Editing a minibinder against a DUF5071 domain-containing protein

The target is a DUF5071 domain-containing protein from Lysinibacillus telephonicus.

Target sequence: MKYILRKQFEEKHMIEAEKILNHLTLTSDNAEPHLLQLFQLLKDGKISLTNQIAEVMLRFPTEITPFLFDVFGNLEESVDLKAACLQLLVPNVPFFVKIALEDELQRIANNPTEEEKGINLDKKAHEVLNGFI

Starting binder: LRGFRRLLRSRGIGPRKAARIIARFFIRLGEINGEPYSEDEVVDYMLSVVPSISEDEAREIYRESAEYYRRRQ

All structures and effects on binding described here are computed predictions, presumably reasonable guesses but not measurements.

Mutant 1. In the starting binder, the first incumbent, K17 lies against target F69 and forms salt bridges with target D103 and E104, while R72 pairs with target E102 and hydrogen bonds to the target's L129 backbone. Are K17H and R72Y likely to hurt the interaction?

Result: Yes, predicted binding falls sharply. H17 keeps only target F69, Y72 rests on target Q106, and binder L7 and Y68 lose some packing. Removing two positive charges from an acidic surface is the likely cause.

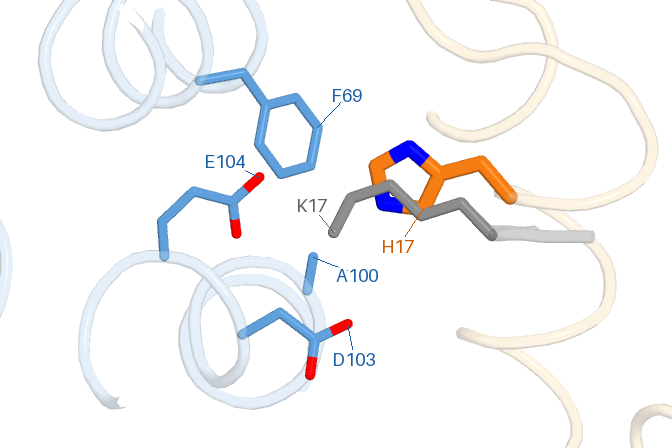
K17H beside target F69, A100, D103 and E104, with the old side chain gray, the new one orange and target residues blue. Here and below, any dashes link polar atoms that lie close in one sampled model; some don't hold up in repeat predictions, and the text doesn't count them.

Mutant 2. On binder helix 2, R20 forms a salt bridge with target D103; on helix 4, Y69 hydrogen bonds to target E102. Should R20H with Y69K be a priority to make?

Result: No, expected binding is far weaker. Neither new residue holds a contact, although binder R28 picks up target E102. Histidine is probably too short and too seldom charged to replace arginine, and lysine's charge alone does not secure it a partner.

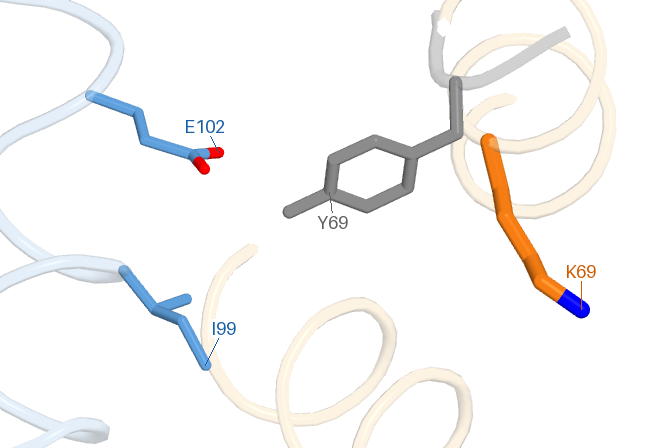
Y69K with target I99 and E102.

Mutant 3. On binder helix 1, L7 nestles among target T65, F96, V97 and A100. Binder R24 bridges target E102 and D103, and binder Y69 bonds to that same E102. Is a mutant with L7I, R24W and Y69F stronger or weaker than the incumbent?

Result: Much weaker, by prediction. The binder cannot be placed reliably, so there are no new contacts to read. Losing a charge and a hydroxyl plausibly undermines the hold on target E102, and isoleucine may fit the leucine's site poorly.

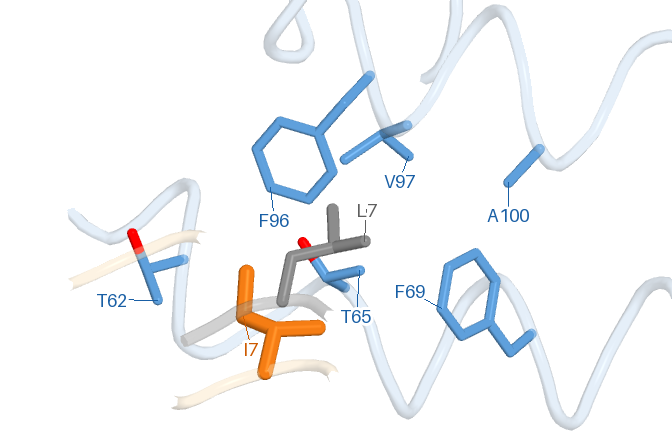
L7I among target T62, T65, F69, F96, V97 and A100.

Mutant 4. On binder helix 2, R28 lies across target F95 and I99 and hydrogen bonds to the target's I133 backbone, while L29 grazes target F95. How do R28K and L29Y rate?

Result: Harmful to binding, most likely. K28 keeps the packing but not the hydrogen bond, Y29 adds no contact, and binder R72 loses its bonds to target E102 and L129. Lysine's shorter reach may loosen this end of the interface.

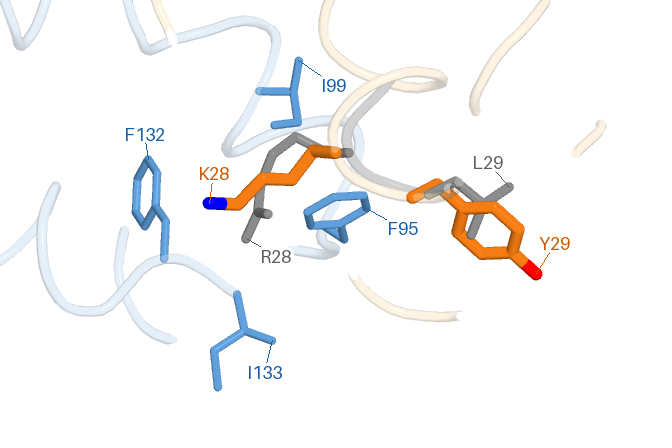
R28K and L29Y with target F95, I99, F132 and I133.

Mutant 5. Along binder helix 2, I21 touches target A100 and F25 meets target F95 and F96. Would I21L and F25I hurt the interaction?

Result: Yes, the predicted loss is large. L21 still touches target A100, but I25 trades target F95 for I99. Binder L29 moves onto F95, while binder L7 loses target V97 and A100, and binder K17 loses target D103. These swaps stay hydrophobic, which suggests that shape matters here too.

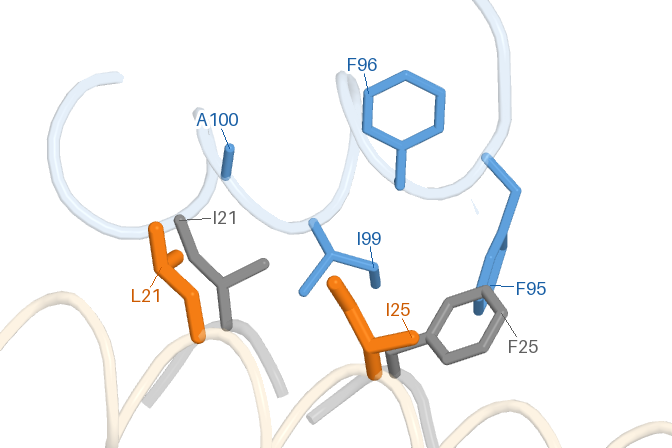
F25I and I21L with target F95, F96, I99 and A100.

Mutant 6. On binder helix 1, F4 rests against target F96, and on helix 2, R20 pairs with target D103. Do F4T and R20L deserve priority?

Result: No, computed binding drops steeply. Neither replacement keeps a contact, and the binder shifts: its I21 gains target F96, but its R6 and L7 lose packing. Threonine is probably too small to cover the ring, and leucine cannot form a salt bridge.

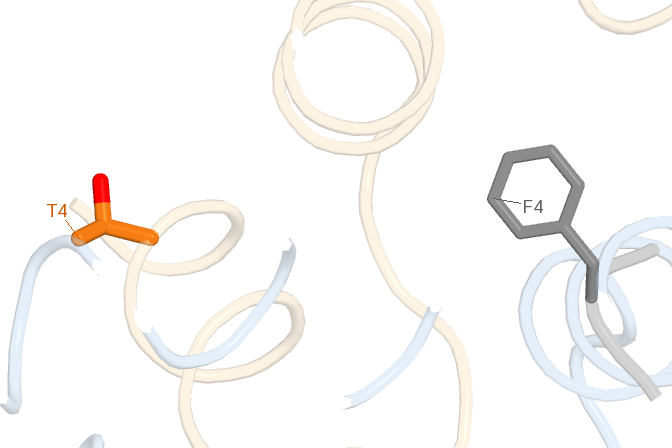
F4T, with the old binder laid onto the new pose and no target residue near enough to draw.

Mutant 7. In the binder's first loop, S10 brushes target P66 and I13 sits on target F69. Binder R28 holds target F95, I99 and the I133 backbone. Do S10T, I13V and R28F make a stronger or weaker binder?

Result: Weaker, as modelled. T10 settles on target P66, V13 keeps target F69, and F28 meets target F95 and I133 without a hydrogen bond. Binder R24 and F25 gain target I99, but binder L7, K17 and I32 each lose a contact. The added packing apparently does not repay these losses.

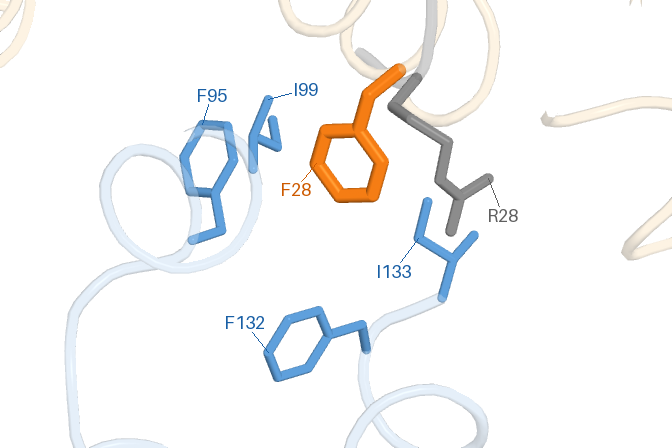
R28F with target F95, I99, F132 and I133.

Mutant 8. On binder helix 4, Y68 lies against target E102 and Q106, hydrogen bonding to the latter, while binder R28 spans target F95, I99 and I133. How would you rate R28A with Y68H?

Result: Probably harmful to binding. H68 hydrogen bonds to both of the tyrosine's partners, but A28 reaches only target F95, and binder K17 loses target D103. Every mutant replacing R28 has lost its backbone bond and fared worse, hinting that arginine suits this site.

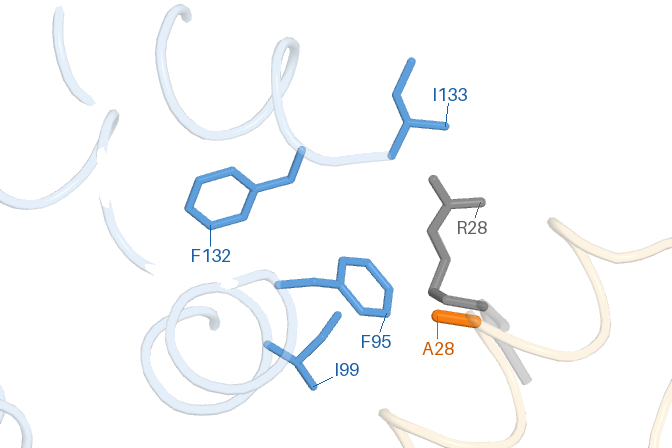
R28A with target F95, I99, F132 and I133.

Mutant 9. On binder helix 2, I32 touches target F95; on helix 4, A66 has no lasting target contact. Are I32M and A66V likely to hurt the interaction?

Result: No, they are predicted to help, and this mutant becomes the incumbent. M32 stays on target F95, V66 remains off the interface, and binder Y68 gains a hydrogen bond to target E102. Flexible methionine may fit the ring better, or valine may adjust how helix 4 sits.

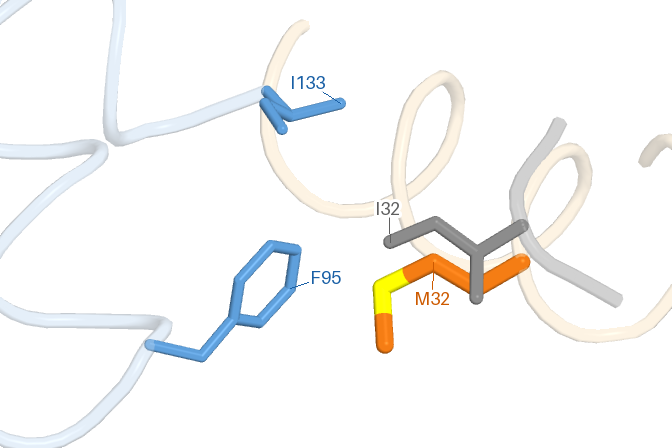
I32M with target F95 and I133.

Mutant 10. Binder L7 sits among target T65, F96, V97 and A100, and binder R72 bonds to target E102 and L129. Should L7Q with R72Y be prioritized?

Result: No, modelled binding is far below the incumbent's. Q7 only skims target T62 and P66, and Y72 only skims target Q106 and N110. Binder L1, F4 and L8 find new contacts while binder R6 and K17 lose old ones. Polar glutamine probably suits the hydrophobic site badly, and tyrosine again gives up the salt bridge.

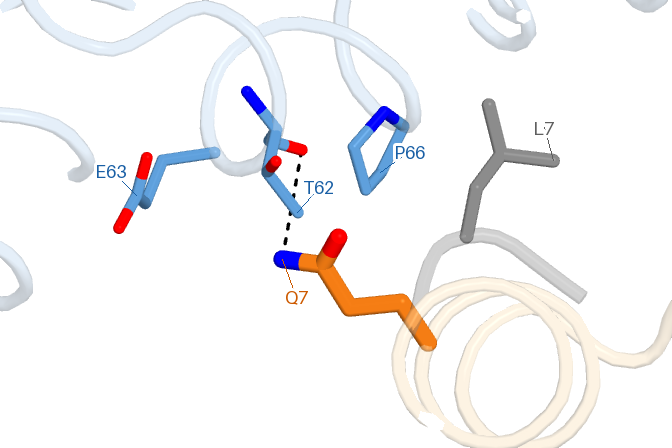
L7Q with target T62, E63 and P66, the old binder laid onto the new pose.

Mutant 11. On binder helix 1, R6 leans on target T62, and on helix 2, R24 pairs with target E102 and D103. Is the binder stronger or weaker with R6T and R24L?

Result: It is expected to be far weaker, and no dependable bound arrangement emerges. The same happened in the mutant containing R24W, so an arginine joining the two acids may be an anchor, though neither replacement was tested alone.

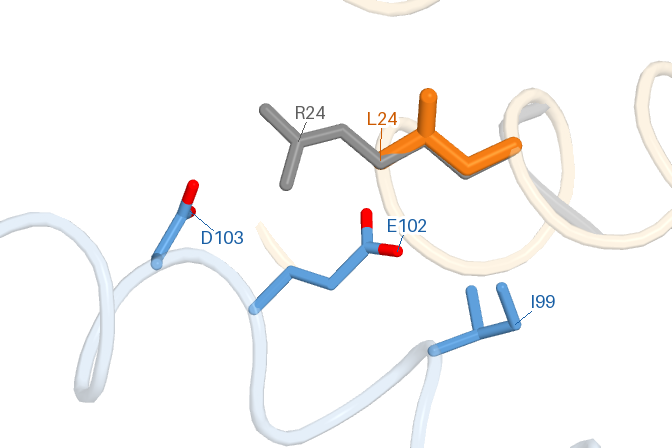
R24L with target I99, E102 and D103, the mutant laid onto the earlier design's pose.

Mutant 12. Binder R20 pairs with target D103, and binder Y68 hydrogen bonds to target E102 and Q106. How do R20A and Y68D rate?

Result: Very harmful to binding, most likely. The binder's position is too uncertain to assign contacts. Chemistry suggests two penalties: alanine removes a salt bridge, and aspartate would bring a negative charge close to target E102.

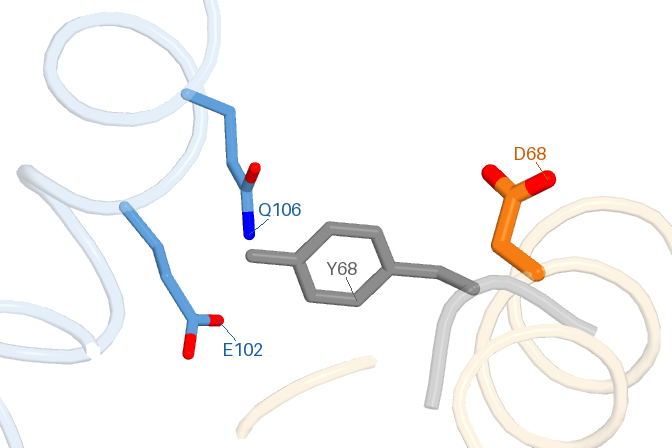
Y68D with target E102 and Q106.

Mutant 13. On binder helix 1, F4 contacts target F96 and R9 has no regular partner; in the following loop, S10 brushes target P66. Would F4L, R9N and S10G hurt the interaction?

Result: No, predicted binding improves, and all three edits join the incumbent. L4 keeps target F96, as threonine did not, so a sizeable hydrophobic side chain seems sufficient without a ring. N9 and G10 hold no target contacts, and the contacts leave the gain unexplained.

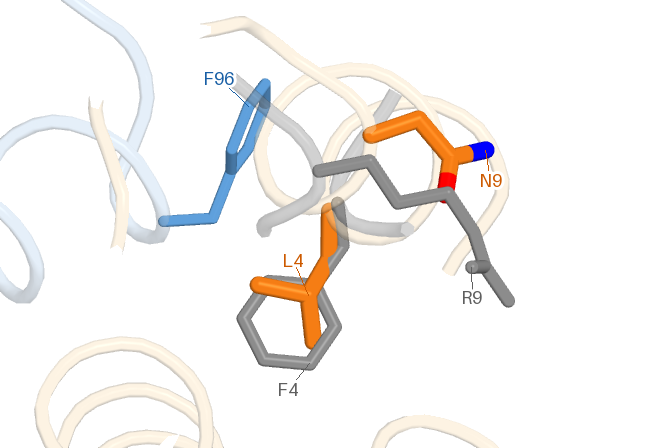
F4L and R9N with target F96.

Mutant 14. On binder helix 1, G3 only just reaches target T62 and F96. Binder R72 bonds to target E102 and L129 and now also rests on target I133. Is G3A with R72N worth prioritizing?

Result: No, expected binding falls a long way. A3 gains packing against target F96, but N72 merely grazes target Q106. Short, neutral asparagine probably cannot do the arginine's work, in keeping with both mutants that carried tyrosine here.

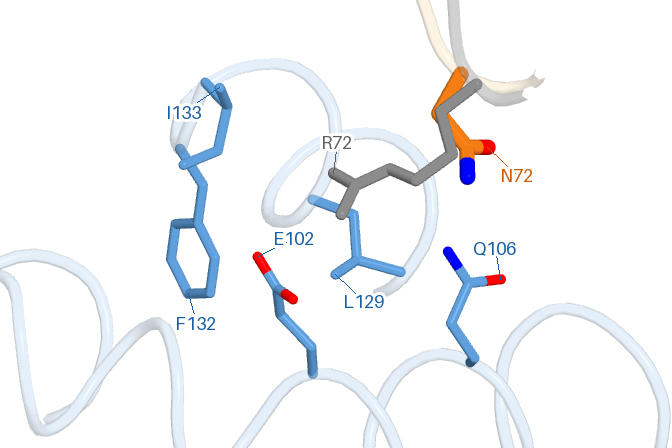
R72N with target E102, Q106, L129, F132 and I133.

Mutant 15. Binder G3 lightly touches target T62 and F96, and binder L29 lies at the edge of target F95. Do G3A and L29D give a stronger or weaker binder?

Result: Much weaker in the prediction. A3 again meets target F96, and D29 stays at the edge of target F95, so the contacts do not explain the drop. Aspartate may destabilize helix 2 or be unwelcome near a hydrophobic patch.

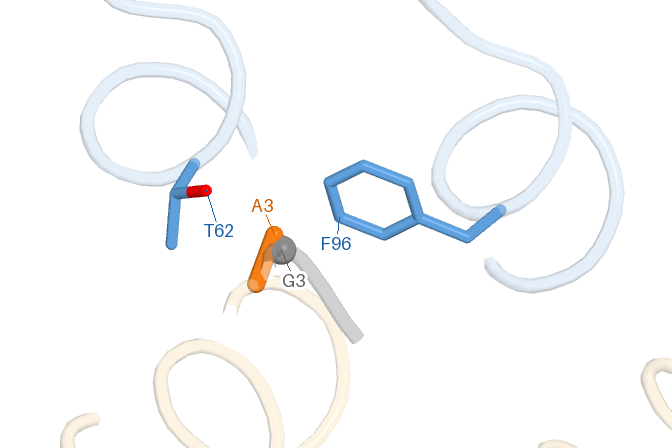
G3A with target T62 and F96.

Mutant 16. Binder R6 lies on target T62 and forms a salt bridge with target E63, while R11, in the binder's first loop, skims target P66. How would you rate R6N with R11Q?

Result: Very harmful to predicted binding. Q11 gains packing on target P66 and a hydrogen bond to the target's T62 backbone, but N6 hardly reaches T62 and has no salt bridge. The new contacts apparently cannot offset the loss of two positive charges.

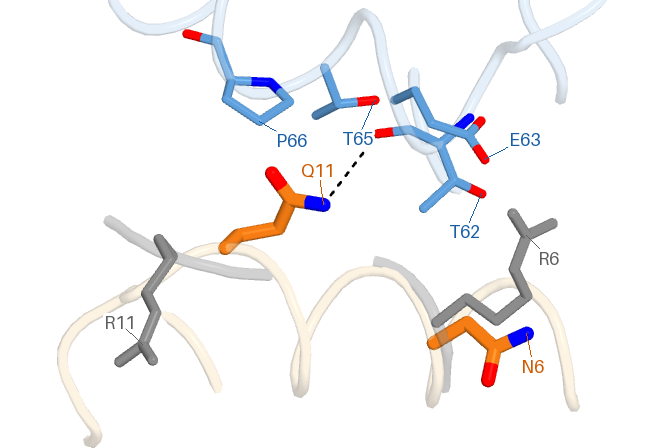
R6N and R11Q with target T62, E63, T65 and P66.

Mutant 17. Binder G3 sits just within reach of target T62 and F96, and D44, on binder helix 3, has no stable target contact. Are G3A and D44R likely to hurt the interaction?

Result: Yes, computed binding weakens. A3 touches target F96, R44 finds no partner, and binder R6 loses its packing on target T62. The cause is unclear, but extra positive charge away from the interface does not seem to guarantee a gain.

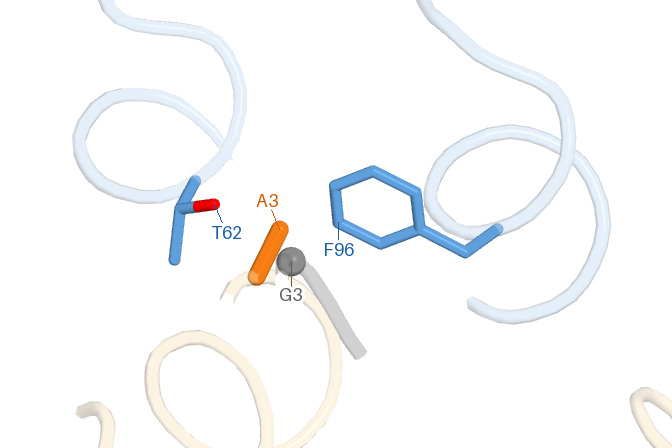
G3A beside target T62 and F96.

Mutant 18. Binder G3 grazes target T62 and F96, and binder I13 rests on target F69. Should G3A with I13V be prioritized?

Result: Yes, predicted binding rises, and this mutant becomes the incumbent. A3 sets its methyl group against target F96, and V13 retains target F69. Alanine may also steady helix 1, though the credit cannot be divided. Both edits appeared in losing mutants, which suggests that their companions drove those losses.

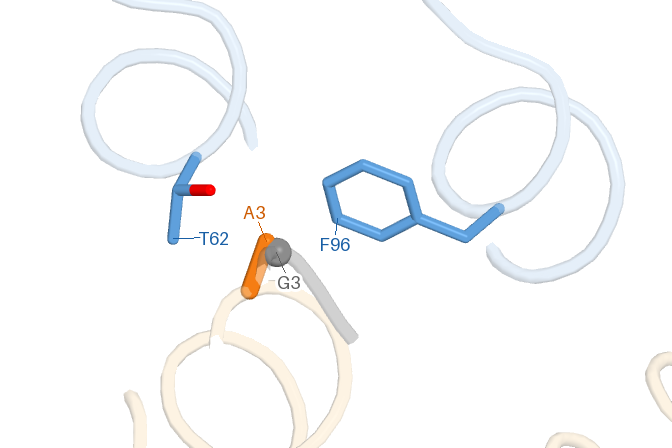
G3A next to target T62 and F96.

The best design overall is mutant 18, which carries G3A, F4L, R9N, S10G, I13V, I32M and A66V. It is predicted to bind far better than the start, and its interface is modelled with confidence.

Final binder: LRALRRLLNGRGVGPRKAARIIARFFIRLGEMNGEPYSEDEVVDYMLSVVPSISEDEAREIYRESVEYYRRRQ

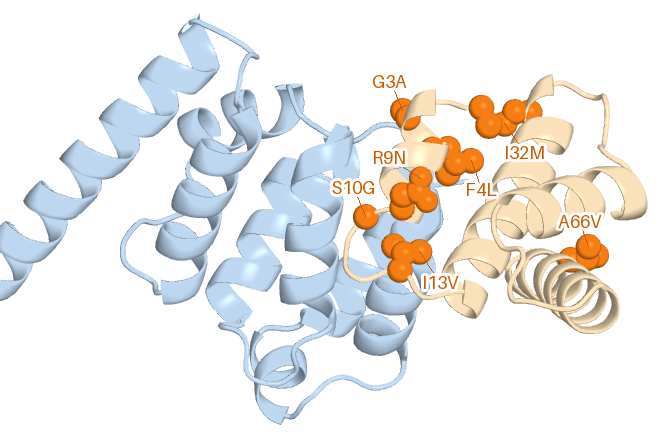
The whole final complex, with the target pale blue, the binder pale orange and side chains that differ from the start as orange spheres.

The predictions favor well-fitted hydrophobic side chains against target F69, F95, F96, V97 and A100. On the binder, that means keeping L7, I21 and F25, with alanine at 3, leucine at 4, valine at 13 and methionine at 32.

They also favor long, positive side chains facing the target's acids: binder R6 to target E63, and binder K17, R20, R24 and R72 to the target stretch from E102 to E104. Binder Y68 and Y69 add hydrogen bonds around target E102 and Q106, and binder R28 covers target F95 and I99, although its backbone bond is absent from the final model.

Since edits always came in groups, each preference is an inference. With that caution, the predictions argue against shortening or neutralizing the binder's interface arginines and lysine, putting polar residues at 4 or 7, removing the ring at 25, or placing acids at 29 or 68.